Designing a minibinder against ribonuclease VapC

A loop arginine stands out on this face of ribonuclease VapC, a bacterial protein from the Terrabacteria group. It is the site's one reliably charged residue, amid small greasy side chains and many amides. A 92-residue minibinder was varied against this surface. All structures and binding effects here came from computation, with no measurements behind them.

Target sequence: MRVLFDSSVIVAALVVSHPSHAACALQLNQALQQDIQGVISTHSLAEIYSVITRLPLQIPIRPQLAQQQLAVNLQHFEFVPLLVEDYQAAIAQMVSLNLPGGGIFDALIAQAAIKANVDKLLTLNPKHFNRLGEVIARLVQVPHFSKSL

Starting binder: SKIKKMSIKERLELNVKEVEKFEEIMKVKDKFEKRKLKKLKKLLRELAKQGDNEEANKEAKEALKELVKEFSGKNASDTNFFLQLIDVLEAN

Modelled complex:
């Protein structure tokens, strides 16, 4: 099973104090154990780094720690590069939906999911992806705490 | 709100407490893991008392790197906890 992790899930899994940490860490553990094939957009590497190094934590995540966390936690991930045609497709989709602003980054992640032919798209922001159409909406899953059997 | 920056000594003392909490919460039963955590706690306490101990710092980082390898295929929360401790020691 091929599972794309949106940045929100990885951020939560890397930050112990995050309200969704336990649920997201369970999903990341499955990718670490190679029970699933983790998939991530190369854009998400930059997004995760930017978010976690700016969090107002008692002990901040410094740049070197963020680099090490990304390297270790994503070691078995498949990385999906985004090319100019992927950006153009995402922009065209936002134009078609008449959606300005930051939704473009969700559209880029959705392009990565389609391009990589993933079975699921894990996110803490399902509405951001559901609005992108039925192809993506059918892939969307929110991590669940205590749903593991 | 202001973000409190901790001294290196304060961060090491906090990390000793977190290792003790980790041991109790995780119910660590593997004798190799218990021995590694006990050695780590001793080294962190030495470093909290005398932060310029290069040999203790090196040994603590080596112990932490082995714990990272051990947990990286098992548990993300434990892996990231040990990575955070390494970063504190590298900030010295």
């Amino acid at each position: 099973m091929r599972v794309l992790f949106d940045s929100s899930v990885i951020v939560a899994a890397l930050v112990v104090s995050h309200p969704s940490h336990a649920a997201c860490a369970l999903q990341l553990n499955q990718a670490l154990q190679q029970d699933i094939q983790g998939v991530i957009s190369t854009h998400s590497l930059a997004e995760i780094y930017s978010v976690i190094t700016r969090l107002p934590l008692q002990i901040p995540i410094r740049p070197q720690l963020a680099q090490q966390q990304l390297a270790v936690n994503l070691q078995h991930f498949e990385f999906v590069p985004l090319l100019v045609e992927d950006y153009q497709a995402a922009i065209a989709q936002m134009v078609s939906l008449n959606l300005p602003g930051g939704g473009i980054f969700d559209a880029l992640i959705a392009q990565a999911a389609i391009k990589a032919n993933v079975d699921k798209l894990l996110t803490l922001n399902p509405k951001h992806f559901n609005r992108l159409g039925e192809v993506i909406a059918r892939l969307v899953q929110v991590p669940h705490f205590s749903k593991s059997l | 709100s202001k973000i409190k920056k901790m001294s290196i000594k304060e961060r090491l003392e906090l990390n000793v407490k977190e290792v003790e909490k980790f041991e109790e919460i995780m119910k660590v039963k593997d004798k190799f893991e218990k021995r590694k955590l006990k050695k780590l706690k001793k080294l962190l306490r030495e470093l909290a008392k005398q932060g310029d101990n290069e040999e203790a710092n090196k040994e603590a980082k080596e112990a932490l790197k082995e714990l990272v390898k051990e947990f990286s295929g098992k548990n993300a929360s434990d892996t990231n906890f040990f990575l955070q401790l390494i970063d504190v020691l590298e900030a010295n």

Initially, the binder's fourth helix supplied most contacts, running from Ala76 against target Leu28 to Asp87 beside target Arg62. Each variant was compared with its parent, the best design up to then.

Met26Leu/Asp87Gln scored above the starting design. Binder Asp87 had formed a salt bridge with target Arg62. Gln87 instead hydrogen-bonded to the backbone of Pro60 and Arg62, packing against Arg62 and, as before, Leu65. Its longer, neutral side chain may suit a loop with exposed backbone groups. Position 26, in the first helix, made no lasting contact either way, though the replacements were not separated. This variant became the parent.

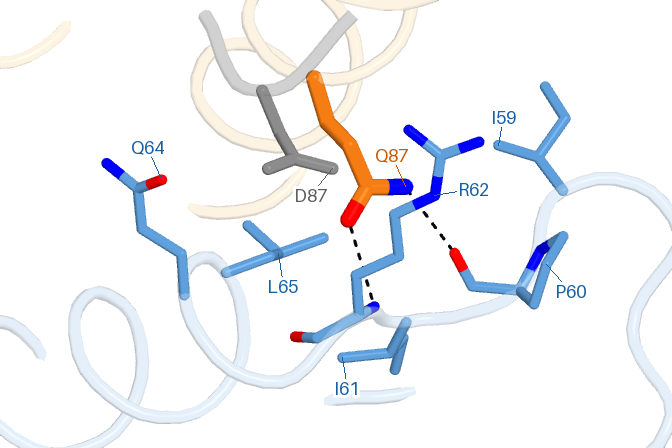
Asp87Gln beside target Pro60, Arg62 and Leu65, with the old side chain gray, the new one orange and target residues blue. Only one of the repeated predictions is pictured each time, with dashes for its possible hydrogen bonds; the description keeps to bonds found in a majority of the models.

With Ile3Met/Asn80Tyr, predicted affinity fell sharply, and no reliable binding pose emerged. Binder Ile3, in the opening loop, had rested against target Gln58, while Asn80 had hydrogen-bonded to target Gln69 and Asn73. An amide can both donate and accept hydrogen bonds, and a bulky tyrosine probably could not reproduce that compact arrangement.

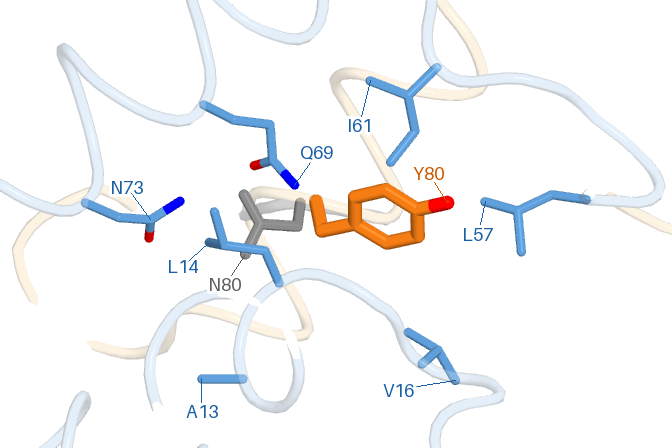
Asn80Tyr near target Leu14, Gln69 and Asn73.

Ala76His/Asn80Leu/Gln87Tyr ranked far lower than the parent and could not be placed with confidence. Binder Ala76 had fitted against target Leu28, its backbone bonding to Asn29, and histidine may have been too large there. Leucine and tyrosine also removed both hydrogen-bonding amides at 80 and 87, so several explanations competed.

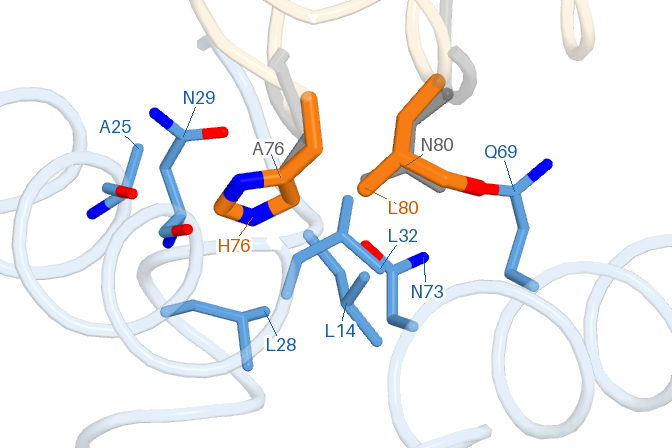
Ala76His and Asn80Leu near target Leu28, Asn29, Gln69 and Asn73.

Predicted affinity decreased steeply for Ile3Thr/Leu83His/Gln84Glu, whose pose was uncertain. Binder Leu83 had lain against target Gln68 and Gln69, and Gln84 had bonded to the backbone of target Ile59 while touching Ile59 and Leu65. A polar ring and a negative charge may have been costly to bury here, and threonine also shortened the side chain that had met Gln58.

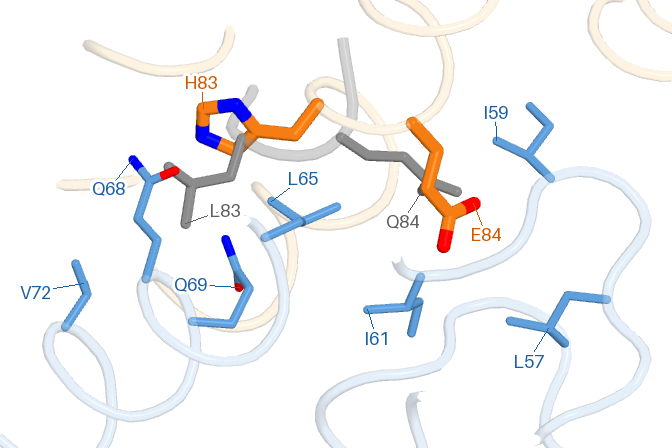
Gln84Glu and Leu83His near target Ile59, Leu65, Gln68 and Gln69.

Gly73Ala/Ser77Val/Asn80Tyr scored far below the parent, with no dependable complex. Binder Gly73, in a loop, had only grazed the target. Valine removed the hydroxyl through which Ser77 could bond to target His21, and tyrosine again displaced the Asn80 amide. Losing polar partners on neighboring helical turns was a plausible cause.

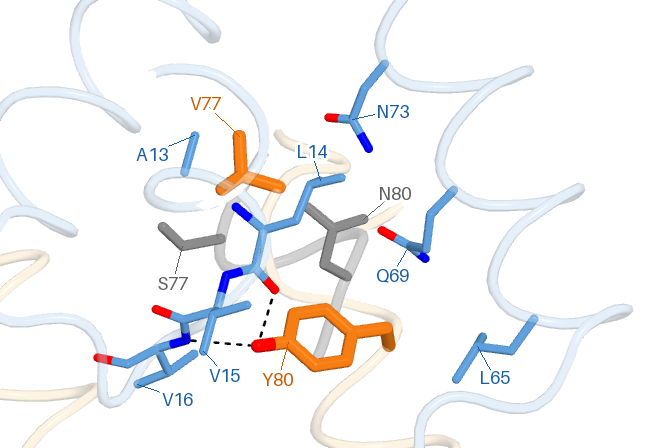
Asn80Tyr and Ser77Val near target Leu14, Val16, Gln69 and Asn73.

For Leu14Ala/Ala76Pro/Gln87Arg, predicted affinity fell a long way and the binding mode was unresolved. Binder Leu14 had merely brushed target Gln58, making the other replacements likelier suspects. Proline restricts the backbone at 76, which had bonded to target Asn29, and Arg87 would bring a positive charge close to target Arg62.

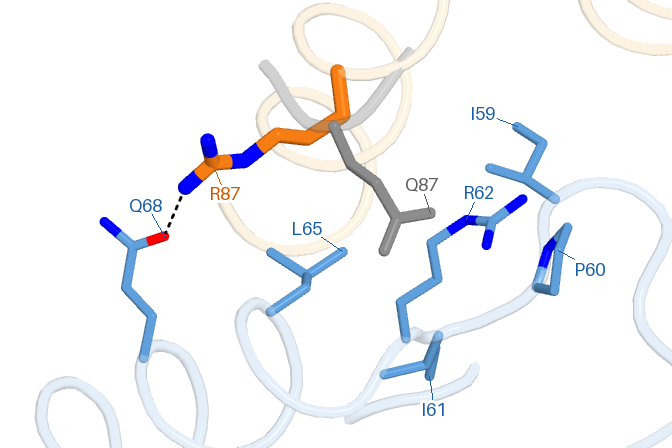
Gln87Arg near target Pro60, Arg62 and Leu65.

Ala76His/Leu83Gln/Gln87Asn ranked much lower, again without a trustworthy pose. Histidine added bulk where binder Ala76 had met target Leu28, and glutamine made position 83 polar. Asn87 kept an amide but was one carbon shorter, perhaps too short for the target's loop backbone, and it lacked the charge that let the equally short Asp87 pair with Arg62.

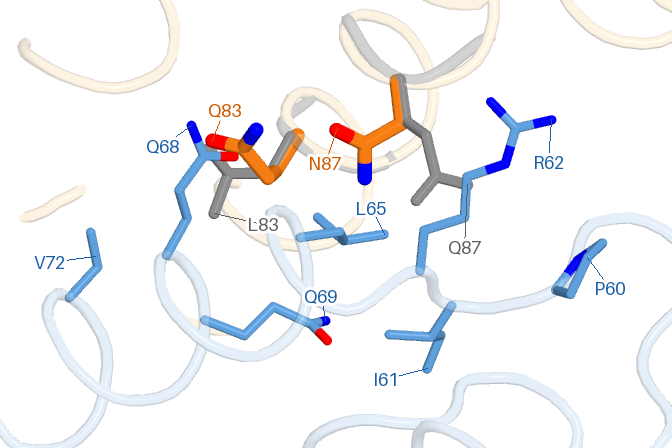
Gln87Asn and Leu83Gln, overlaid on the parent's pose, near target Arg62, Leu65, Gln68 and Gln69.

Ser72Tyr/Gly73Ala brought a large decrease in predicted affinity and left the placement in doubt. Binder Ser72, in the third helix, had bonded through its backbone to target Gln75, which tyrosine could in principle also do. The ring may have crowded the junction, or the adjoining loop may have needed glycine's flexibility.

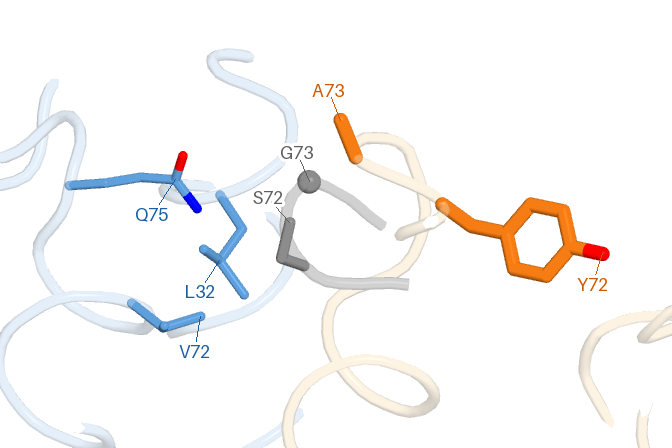
Ser72Tyr and Gly73Ala, overlaid on the parent's pose, near target Leu32, Val72 and Gln75.

Phe22Tyr/Ile25Arg/Ser72Gln scored far above the parent. Neither Phe22 nor Ile25, in the binder's first helix, had made consistent contact. Now Tyr22 packed against target Val16, and Arg25 lay against Val16 and Ser17. Both side chains combine a packing surface with a polar tip, which could suit an exposed loop. Gln72 kept the backbone bond to target Gln75, and binder Ile3 and Glu18 gained contact with target Ile59. The broader interface probably helped, although no replacement was tested alone. This variant became the new parent.

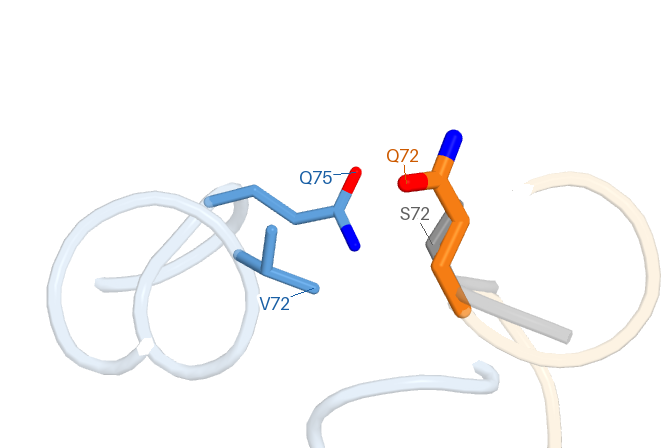
Ser72Gln beside target Val72 and Gln75.

Predicted affinity dropped heavily with Lys74Glu/Asn80Val/Gln87Asn, and no convincing pose remained. Binder Lys74, in a loop, had used its backbone to bond to target Gln33, something glutamate could preserve. More likely culprits were Val80, unable to form side-chain hydrogen bonds with target Gln69 and Asn73, and the shortened amide at 87.

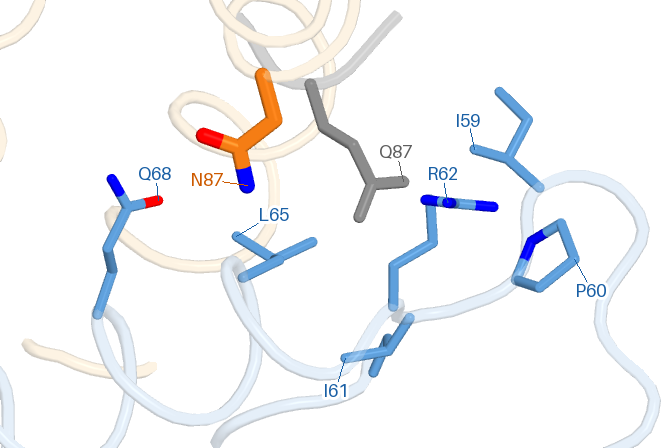
Gln87Asn, overlaid on the parent's pose, near target Pro60, Arg62 and Leu65.

Arg25Lys/Leu26Val/Ala76Ser ranked lower than the parent. Binder Lys25 still met target Val16 but lost Ser17. Leu26 had also packed against Val16 in this parent, and the shorter valine hardly reached it. Ser76 kept alanine's contacts and added a hydrogen bond to target Asn73, while binder Asn80 lost its bond to Gln69. The new bond apparently did not offset the losses.

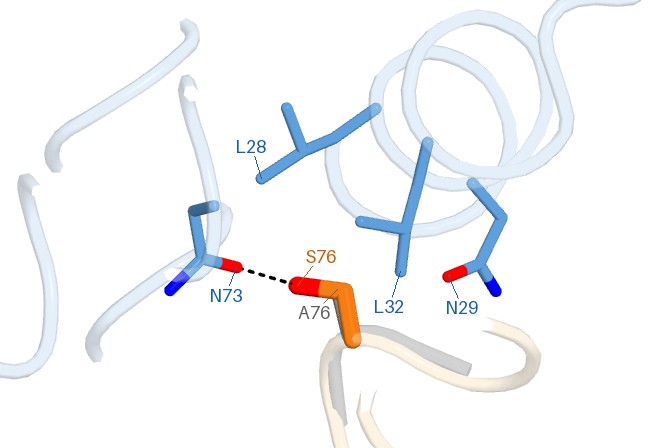
Ala76Ser near target Leu28, Asn29 and Asn73.

Arg25Phe/Lys74Gln/Gln87Leu scored well below the parent, a large drop that left no credible pose. Phenylalanine put a rigid ring where binder Arg25 had lain against target Val16 and Ser17, and glutamine removed the charge at 74. Leu87 might still have packed on target Leu65, but its side chain could not bond to the loop backbone.

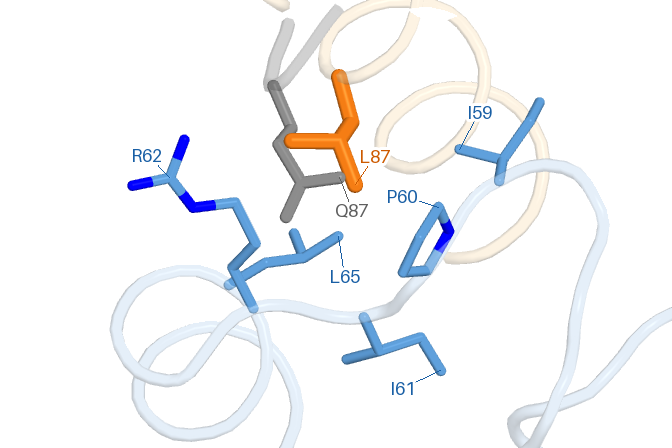
Gln87Leu near target Pro60, Arg62 and Leu65.

Lys4Met/Gln84His left predicted affinity about level, and the parent was kept. Binder Lys4 had just skimmed target Arg62, and methionine made no persistent contact. His84 packed against target Ile59 as Gln84 had, suggesting that this position accepts more than one neutral side chain.

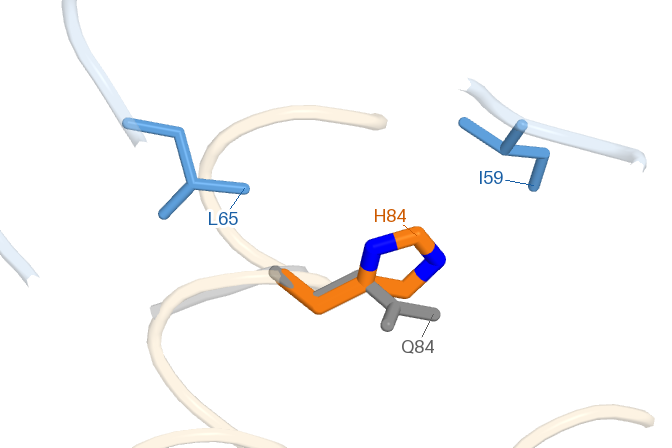
Gln84His near target Ile59 and Leu65.

With Leu26Val/Lys74Glu/Val88Ile, predicted affinity decreased. Binder Glu74 retained the backbone bond to target Gln33, and Ile88 touched target Ile59 as valine had. Val26 again fell short of firm contact with target Val16, and binder Asn80 again lost its bond to Gln69. Both variants carrying Leu26Val thus shared these losses, which implicated it without isolating it.

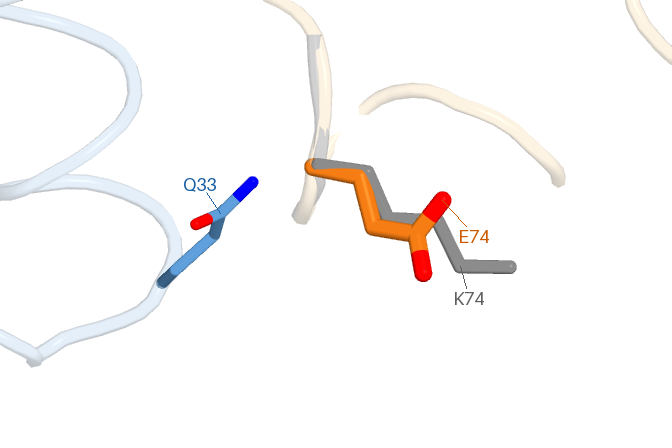
Lys74Glu beside target Gln33.

Leu83Ala/Gln87Met ranked far lower, with its position on the target unsettled. Alanine removed most of the binder side chain that had rested on target Gln69. Methionine has roughly glutamine's length but no amide for the backbone of Pro60 and Arg62, so reach alone may not suffice at 87.

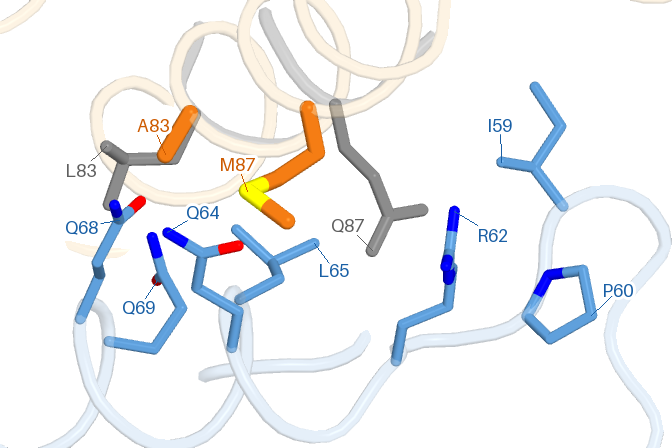
Gln87Met and Leu83Ala near target Pro60, Arg62, Leu65 and Gln69.

The best design overall carried Phe22Tyr/Ile25Arg/Met26Leu/Ser72Gln/Asp87Gln. It ranked far higher than the start, with a confidently predicted interface.

Final binder: SKIKKMSIKERLELNVKEVEKYEERLKVKDKFEKRKLKKLKKLLRELAKQGDNEEANKEAKEALKELVKEFQGKNASDTNFFLQLIQVLEAN

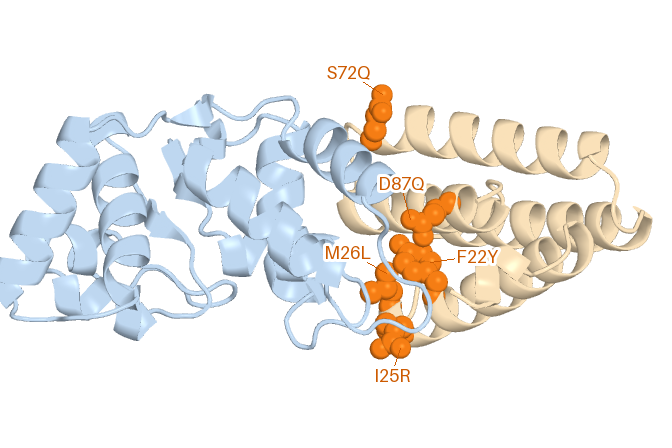
The final complex, with the target pale blue, the binder pale orange and side chains that differ from the start as orange spheres.

The predictions favor a fourth helix that answers the target's polar groups: binder Asn80 for Gln69 and Asn73, Ser77 for His21, and Gln87 for the backbone of Pro60 and Arg62. Among these, a small residue at 76 fits against target Leu28, and leucine at 83 covers Gln69. They also favor first-helix side chains long enough to reach target Val16, as Tyr22, Arg25 and Leu26 did, and packing around target Ile59 from binder positions 3, 18, 84 and 88.

Binder positions 72 and 74 bond through their backbones and allowed some variety, while 4 and 84 tolerated change together. Since replacements always came in groups, the warnings are tentative: the predictions argue against replacing Asn80, Leu83 or Gly73, shortening Leu26, putting histidine or proline at 76, or trading Gln87 for a shorter amide or a greasy, aromatic or positive side chain.